The starting design is a 75-residue helical minibinder that rests its second and third helices against an Xcc1710-like domain-containing protein from an uncultured bacterium.

Target: MCPKCVIAAFPLNNLPHSCLHPCPMKLHSTSPTGLLAVTAYDATGIAVNGRRLERSFILTPQRLIEDWAPTSWQALCEADMAVLASLNCPVVLLGTGAQQHFPPPALLRPLMAQRVGVEVMDSFAACRTYNILVAEGRDVAAALILGA

Starting design: QSLEELKRIAEDSAKEGEGEAKMILNAALNRLLARFIEKGDEEKYEELRKVMEEKRDEPAEVIRNILLSFIREEQ

Backbone model:
Amino acid sequence: MCPKCVIAAFPLNNLPHSCLHPCPMKLHSTSPTGLLAVTAYDATGIAVNGRRLERSFILTPQRLIEDWAPTSWQALCEADMAVLASLNCPVVLLGTGAQQHFPPPALLRPLMAQRVGVEVMDSFAACRTYNILVAEGRDVAAALILGA
Amino acid sequence: QSLEELKRIAEDSAKEGEGEAKMILNAALNRLLARFIEKGDEEKYEELRKVMEEKRDEPAEVIRNILLSFIREEQ
């Protein structure tokens, strides 16, 4: 139990485990023709078909909507949710940024009134889920919050 | 049927590793929350949401037990 002997005997593995940094990730595109997919993400943004986006956006297999405005989870408002209800997608993946945050019921009611299913997760989980569902041929939208 | 399926999904997540179990439990959580909104039971929605946000970093076993307790109360 000598502190100096323990330190000297501590050159072992597992230092990479304890020195975690945000890791960039490249995702497999599973759509060969014309469909939009997430192709990479890291701490600075999300790439769609190789094009990097650094602010919040909405993604469907056919459309990239870059003027969706929430700058953070805390900024999400009813108007932002109304845009999601207007997409005519039966399922919306709501990526709430670095951590999962569940919206209060008032924010979900417009989507439920339109019978839109909402699945809440962190934004990178939403990217991975979106790609899986698109590869399965599903009609889905991802609303991805990026920012502080 | 839907509650019974959610219960089965949550119980069966115990067969998976920690990361996969949490993904499965998150899907079940989203479905249960949606059910509360559909029923107009905003009180249960808020209760479950707050507990799960507080317990976000807990092991899958803890999350599973919380989900199962909410499901049992609905049955």

The binder covers a hydrophobic patch formed by target Phe102, Pro105, Leu108 and Met112. Around it, polar side chains hydrogen-bond to the target's exposed backbone, and a salt bridge reaches target Arg109. All structures and outcomes here are computational predictions, judged at the interface, rather than measurements.

Each mutant makes one swap in the binder and is compared with the reference, the best design so far.

## Mutant 1: Tyr45

Problem: Tyr45, on binder helix 3, lies against target Pro105 and Leu108 and hydrogen-bonds to the backbone of target Pro103. What happens with isoleucine in place of Tyr45?

Solution: The mutant is a far poorer predicted binder, and it cannot be placed reliably on the target. Isoleucine is hydrophobic too, but probably cannot replace the ring's reach or the hydroxyl's bond.

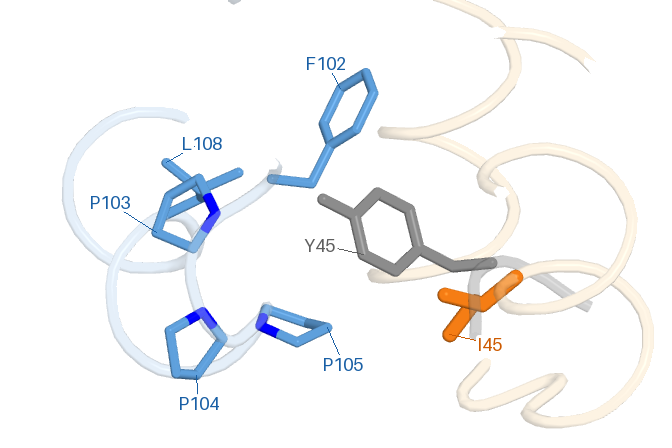
Isoleucine (orange) in place of binder Tyr45 (gray), with target residues including Pro103, Pro105 and Leu108 in blue. Each close-up shows one of several predicted models, with close polar atoms joined by dashes; the text follows the consensus of the predictions, so the two can differ.

## Mutant 2: Asn30

Problem: On helix 2, binder Asn30 touches target Glu119 and hydrogen-bonds to the backbone of target Val120. How does tyrosine in place of Asn30 fare?

Solution: It gives a much poorer predicted binder, with no dependable bound arrangement. A large ring is probably ill suited to a spot where a small amide meets a target strand.

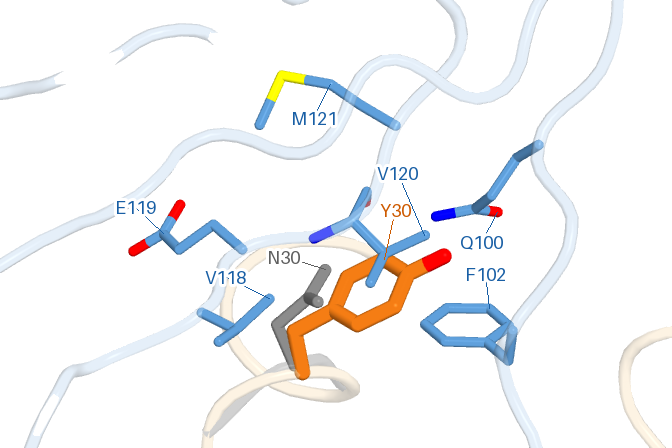
Tyrosine in place of binder Asn30, overlaid on the reference pose near target Glu119 and Val120.

## Mutant 3: Asn26

Problem: Binder Asn26, a turn earlier on helix 2, hydrogen-bonds to target Gln100. What does histidine in place of Asn26 do?

Solution: This is a poorer predicted binder, whose placement is too uncertain to describe new contacts. Histidine can also form hydrogen bonds, but its ring may present the donor and acceptor at unsuitable angles.

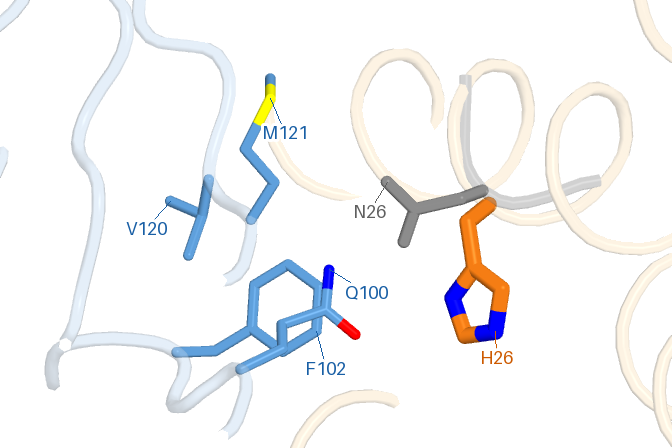
Histidine in place of binder Asn26, overlaid on the reference pose near target Gln100 and Val120.

## Mutant 4: Glu42

Problem: Binder Glu42, early in helix 3, rests on target Pro105 and forms the salt bridge with target Arg109. What follows from aspartate in place of Glu42?

Solution: The result is a far better predicted binder and becomes the reference. Aspartate keeps the same partners, while binder Asn30 gains contact with target Phe102 and binder Arg56 hydrogen-bonds to target Gln99. The shorter acid may hold the salt bridge with less flexibility and let the binder settle more snugly.

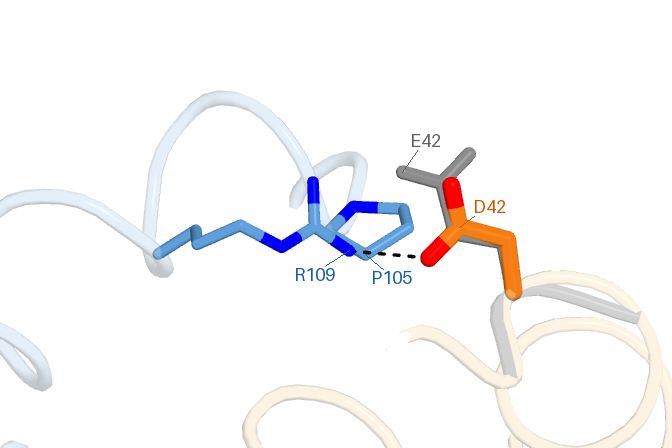
Aspartate in place of binder Glu42 beside target Pro105 and Arg109, with the earlier binder overlaid on the new pose.

## Mutant 5: Tyr45

Problem: With Asp42 carried forward, binder Tyr45 still bonds to the target's Pro103 backbone and touches its Pro105 and Leu108. How about leucine in place of Tyr45?

Solution: Leucine makes a far poorer predicted binder, without a trustworthy position on the target. Since it branches differently from isoleucine yet fares similarly, the likely cause is the missing ring, the missing hydroxyl or both.

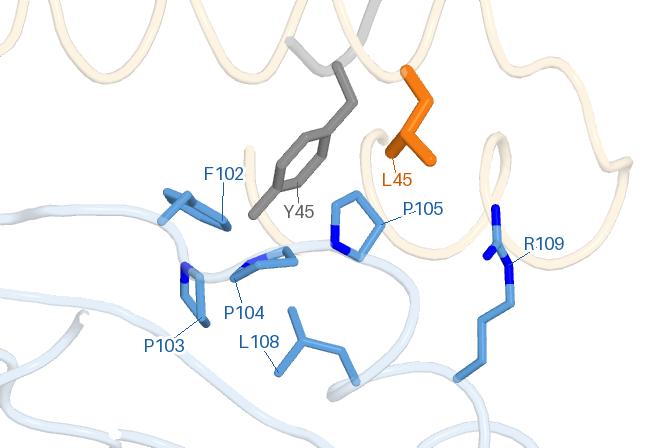
Leucine in place of binder Tyr45, near target Pro103, Pro105 and Leu108.

## Mutant 6: Asn30

Problem: Binder Asn30 now touches target Phe102 as well as Glu119, while bonding to the target's Val120 backbone. What comes of leucine in place of Asn30?

Solution: The swap yields a much poorer predicted binder. Leucine retains only the contact with target Phe102. Binder Glu53 gains packing on that ring, but binder Arg56 loses its bond to target Gln99. Although close to asparagine in size, leucine probably leaves the target's backbone without a polar partner.

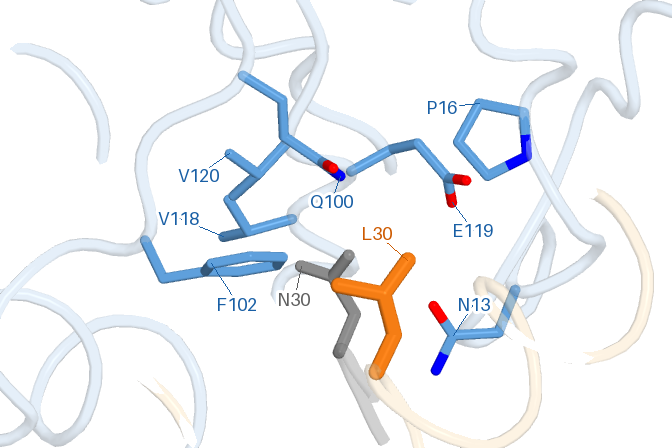
Leucine in place of binder Asn30, with target Phe102, Glu119 and Val120.

## Mutant 7: Glu46

Problem: Binder Glu46, on helix 3, only grazes target Pro104 and Pro105. What is the effect of threonine in place of Glu46?

Solution: The mutant is a far poorer predicted binder. Threonine makes no lasting target contact, and binder Ile37 loses touch with target Pro105. These changes hardly explain so large a drop, though a beta-branched residue may unsettle the helix.

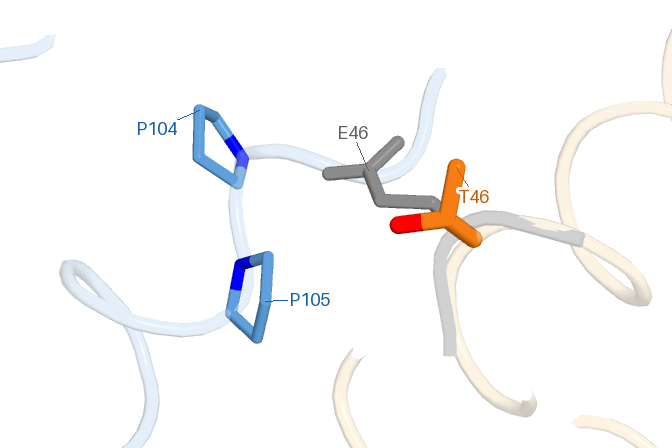
Threonine in place of binder Glu46, near target Pro104 and Pro105.

## Mutant 8: Leu29

Problem: From helix 2, binder Leu29 presses against target Phe102. What happens with threonine in place of Leu29?

Solution: This is a better predicted binder, so Thr29 joins Asp42 in the reference. Threonine only brushes target Phe102, and binder Asn30 loses contact with that ring. However, binder Asn26 gains a hydrogen bond to the target's Val120 backbone, and binder Glu53 settles against target His101 and Phe102. The smaller side chain plausibly gives its neighbours room to engage.

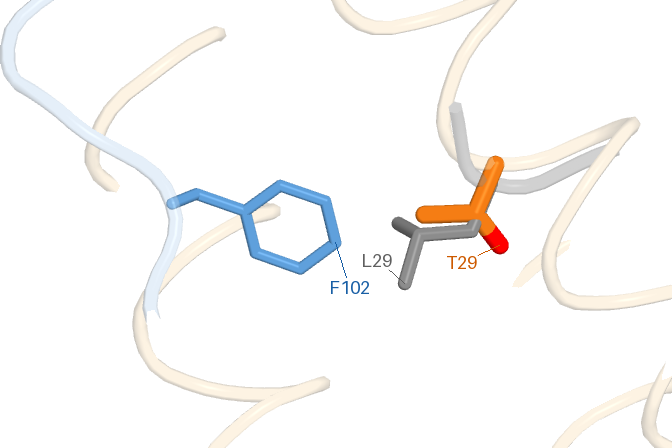
Threonine in place of binder Leu29, beside target Phe102.

## Mutant 9: Arg49

Problem: Binder Arg49 meets target Phe102 from helix 3. How does tyrosine in place of Arg49 compare?

Solution: It is a much poorer predicted binder. Tyrosine still touches target Phe102, so the contacts alone offer no explanation. Perhaps a rigid ring is harder to accommodate here than arginine's flexible chain.

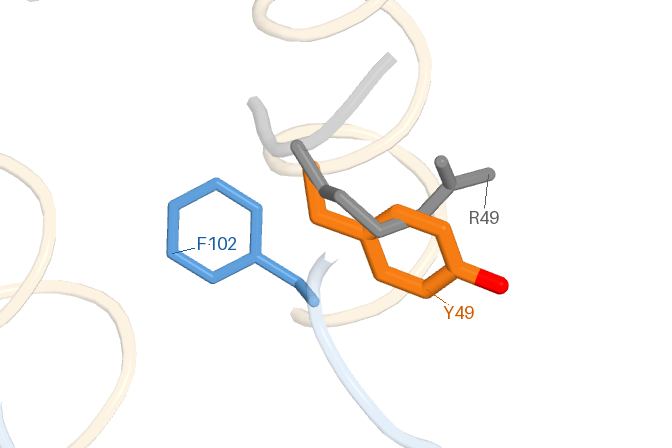
Tyrosine in place of binder Arg49, beside target Phe102.

## Mutant 10: Arg49

Problem: The reference retains Arg49 against target Phe102. How does alanine in place of Arg49 compare?

Solution: Alanine gives a better predicted binder and is carried forward with Thr29 and Asp42. Its methyl group is enough to touch target Phe102, and binder Asn30 gains packing against target Val120. Together with the tyrosine result, this suggests that the target's ring needs space here.

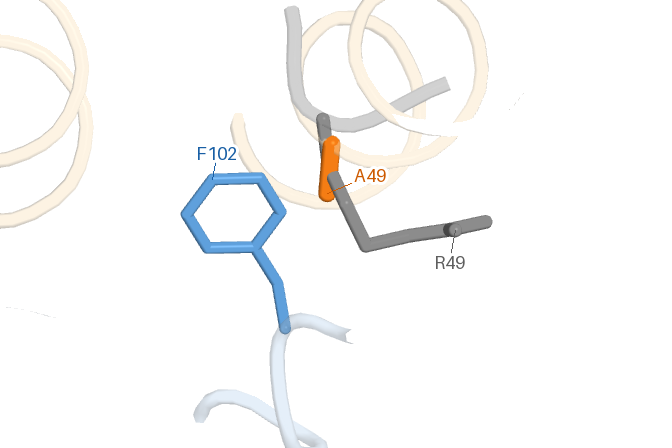
Alanine in place of binder Arg49, beside target Phe102.

## Mutant 11: Ala34

Problem: Binder Ala34, on helix 2, sits against target Met112. What does glutamine in place of Ala34 do?

Solution: Predicted binding is about the same, and the reference keeps alanine. Glutamine maintains the contact and adds a hydrogen bond to the backbone of target Val118. That bond may only repay the cost of immobilizing a longer side chain and stripping away its water.

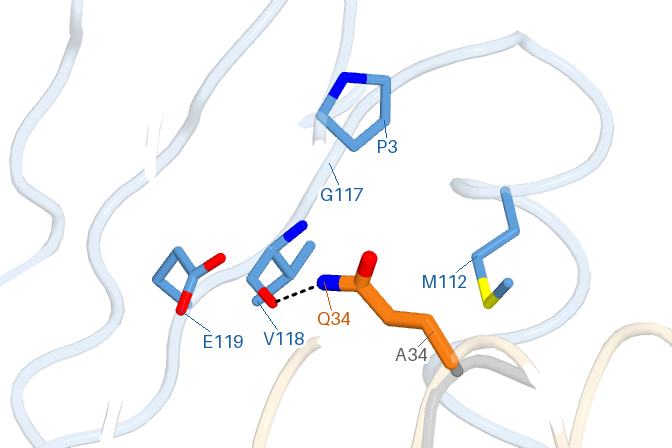
Glutamine in place of binder Ala34, with target Met112 and Val118.

## Mutant 12: Asn30

Problem: Binder Asn30 now lies against target Glu119 and Val120, still bonding to the latter's backbone. What follows from methionine in place of Asn30?

Solution: The mutant is a poorer predicted binder. Methionine touches target Phe102 and Val120 without the hydrogen bond, and binder Glu38 loses contact with target Met112. Flexible packing may compensate in part, but every replacement tried here points to the value of asparagine's amide.

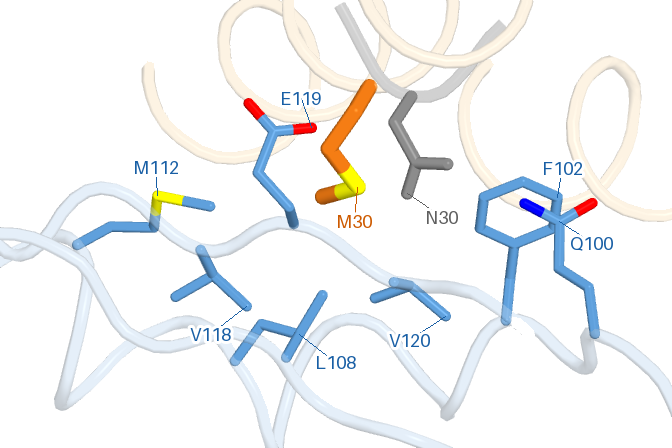
Methionine in place of binder Asn30, with target Phe102, Met112, Glu119 and Val120.

## Mutant 13: Ile9

Problem: On helix 1, binder Ile9 makes a hydrophobic contact with target Ile7. How does threonine in place of Ile9 fare?

Solution: It is a comparable predicted binder, leaving the reference unchanged. Threonine has no persistent target contact, which suggests that the original packing contributes little.

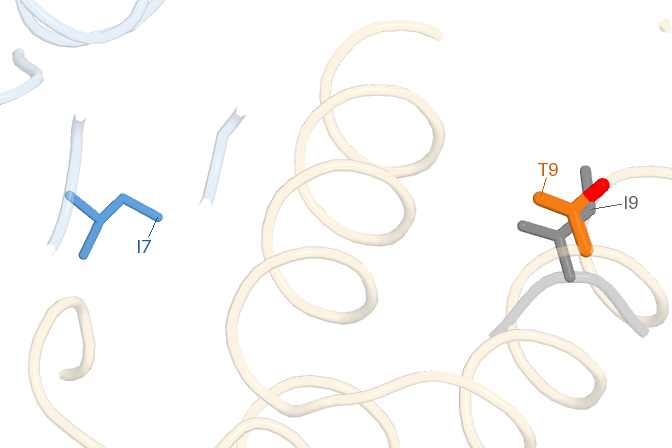
Threonine in place of binder Ile9, near target Ile7.

## Mutant 14: Ile37

Problem: Binder Ile37, late in helix 2, nestles among target Pro105, Leu108, Arg109 and Met112. What comes of methionine in place of Ile37?

Solution: Predicted binding hardly moves, and isoleucine stays. Methionine keeps those partners except target Arg109, while binder Ala34 loses target Met112 and binder Tyr45 loses target Leu108. The patch seems to tolerate another hydrophobic shape.

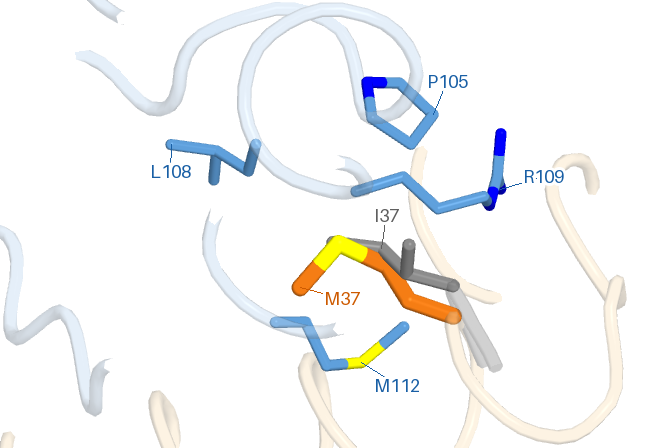
Methionine in place of binder Ile37, with target Pro105, Leu108, Arg109 and Met112.

## Mutant 15: Ile24

Problem: Binder Ile24, on helix 2, makes glancing contact with target Phe10. What is the effect of leucine in place of Ile24?

Solution: The mutant is a similar predicted binder and is not carried forward. Leucine also just skims target Phe10, so exchanging these isomers probably changes little at the interface.

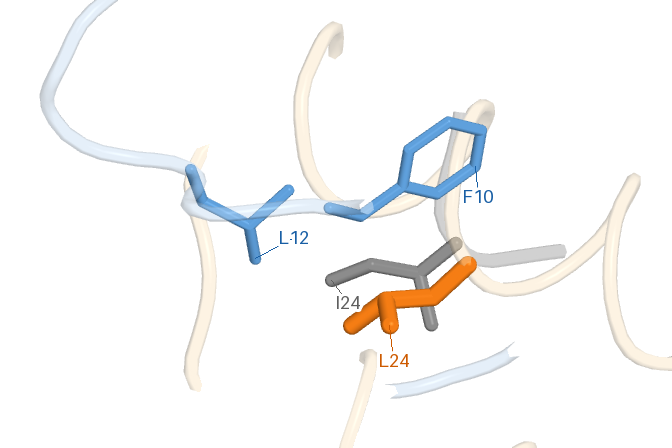
Leucine in place of binder Ile24, near target Phe10 and Leu12.

## Mutant 16: Glu16

Problem: Glu16 lies in a binder loop with no consistent target contact. What happens with threonine in place of Glu16?

Solution: Predicted binding is essentially unchanged, and the reference stands. Threonine finds no steady partner either, but the binder shifts: its Arg31 meets target Leu12, and its Asn30 loses packing against target Val120. These changes may offset each other.

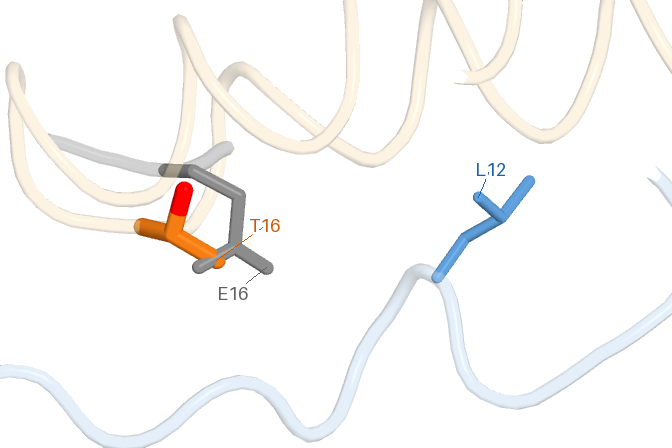
Threonine in place of binder Glu16, with target Leu12.

## The resulting design

The best design is mutant 10, with threonine in place of Leu29, aspartate in place of Glu42 and alanine in place of Arg49. It is a far better predicted binder than the start, and its interface is modelled with confidence.

Final design: QSLEELKRIAEDSAKEGEGEAKMILNAATNRLLARFIEKGDDEKYEELAKVMEEKRDEPAEVIRNILLSFIREEQ

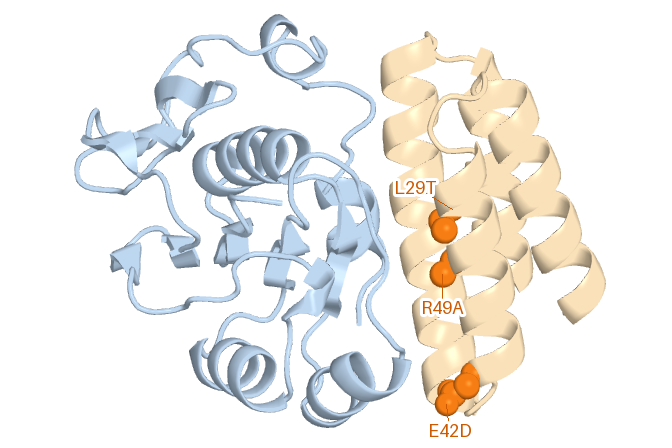
The final complex, with the target pale blue, the binder pale orange and binder Thr29, Asp42 and Ala49 as orange spheres.

## What this target wants

The predictions favor well-placed polar partners for the target's backbone: binder Asn26 and Asn30 at target Val120, and binder Tyr45 at target Pro103. Binder Glu53 and Arg56 also bond to the target's backbone, though neither is varied here.

Beside target Phe102, they favor small side chains, with threonine at binder position 29 and alanine at 49. Opposite target Arg109, the short acid aspartate is preferred at position 42. Binder position 37 accepts either isoleucine or methionine over target Pro105, Leu108 and Met112, and binder positions 9, 16, 24 and 34 tolerate the swaps tried.

In the binder, the predictions argue against aliphatic replacements for Tyr45, hydrophobic or aromatic ones for Asn30, histidine at 26 and tyrosine at 49. They also disfavor threonine at 46, even though that position scarcely reaches the target.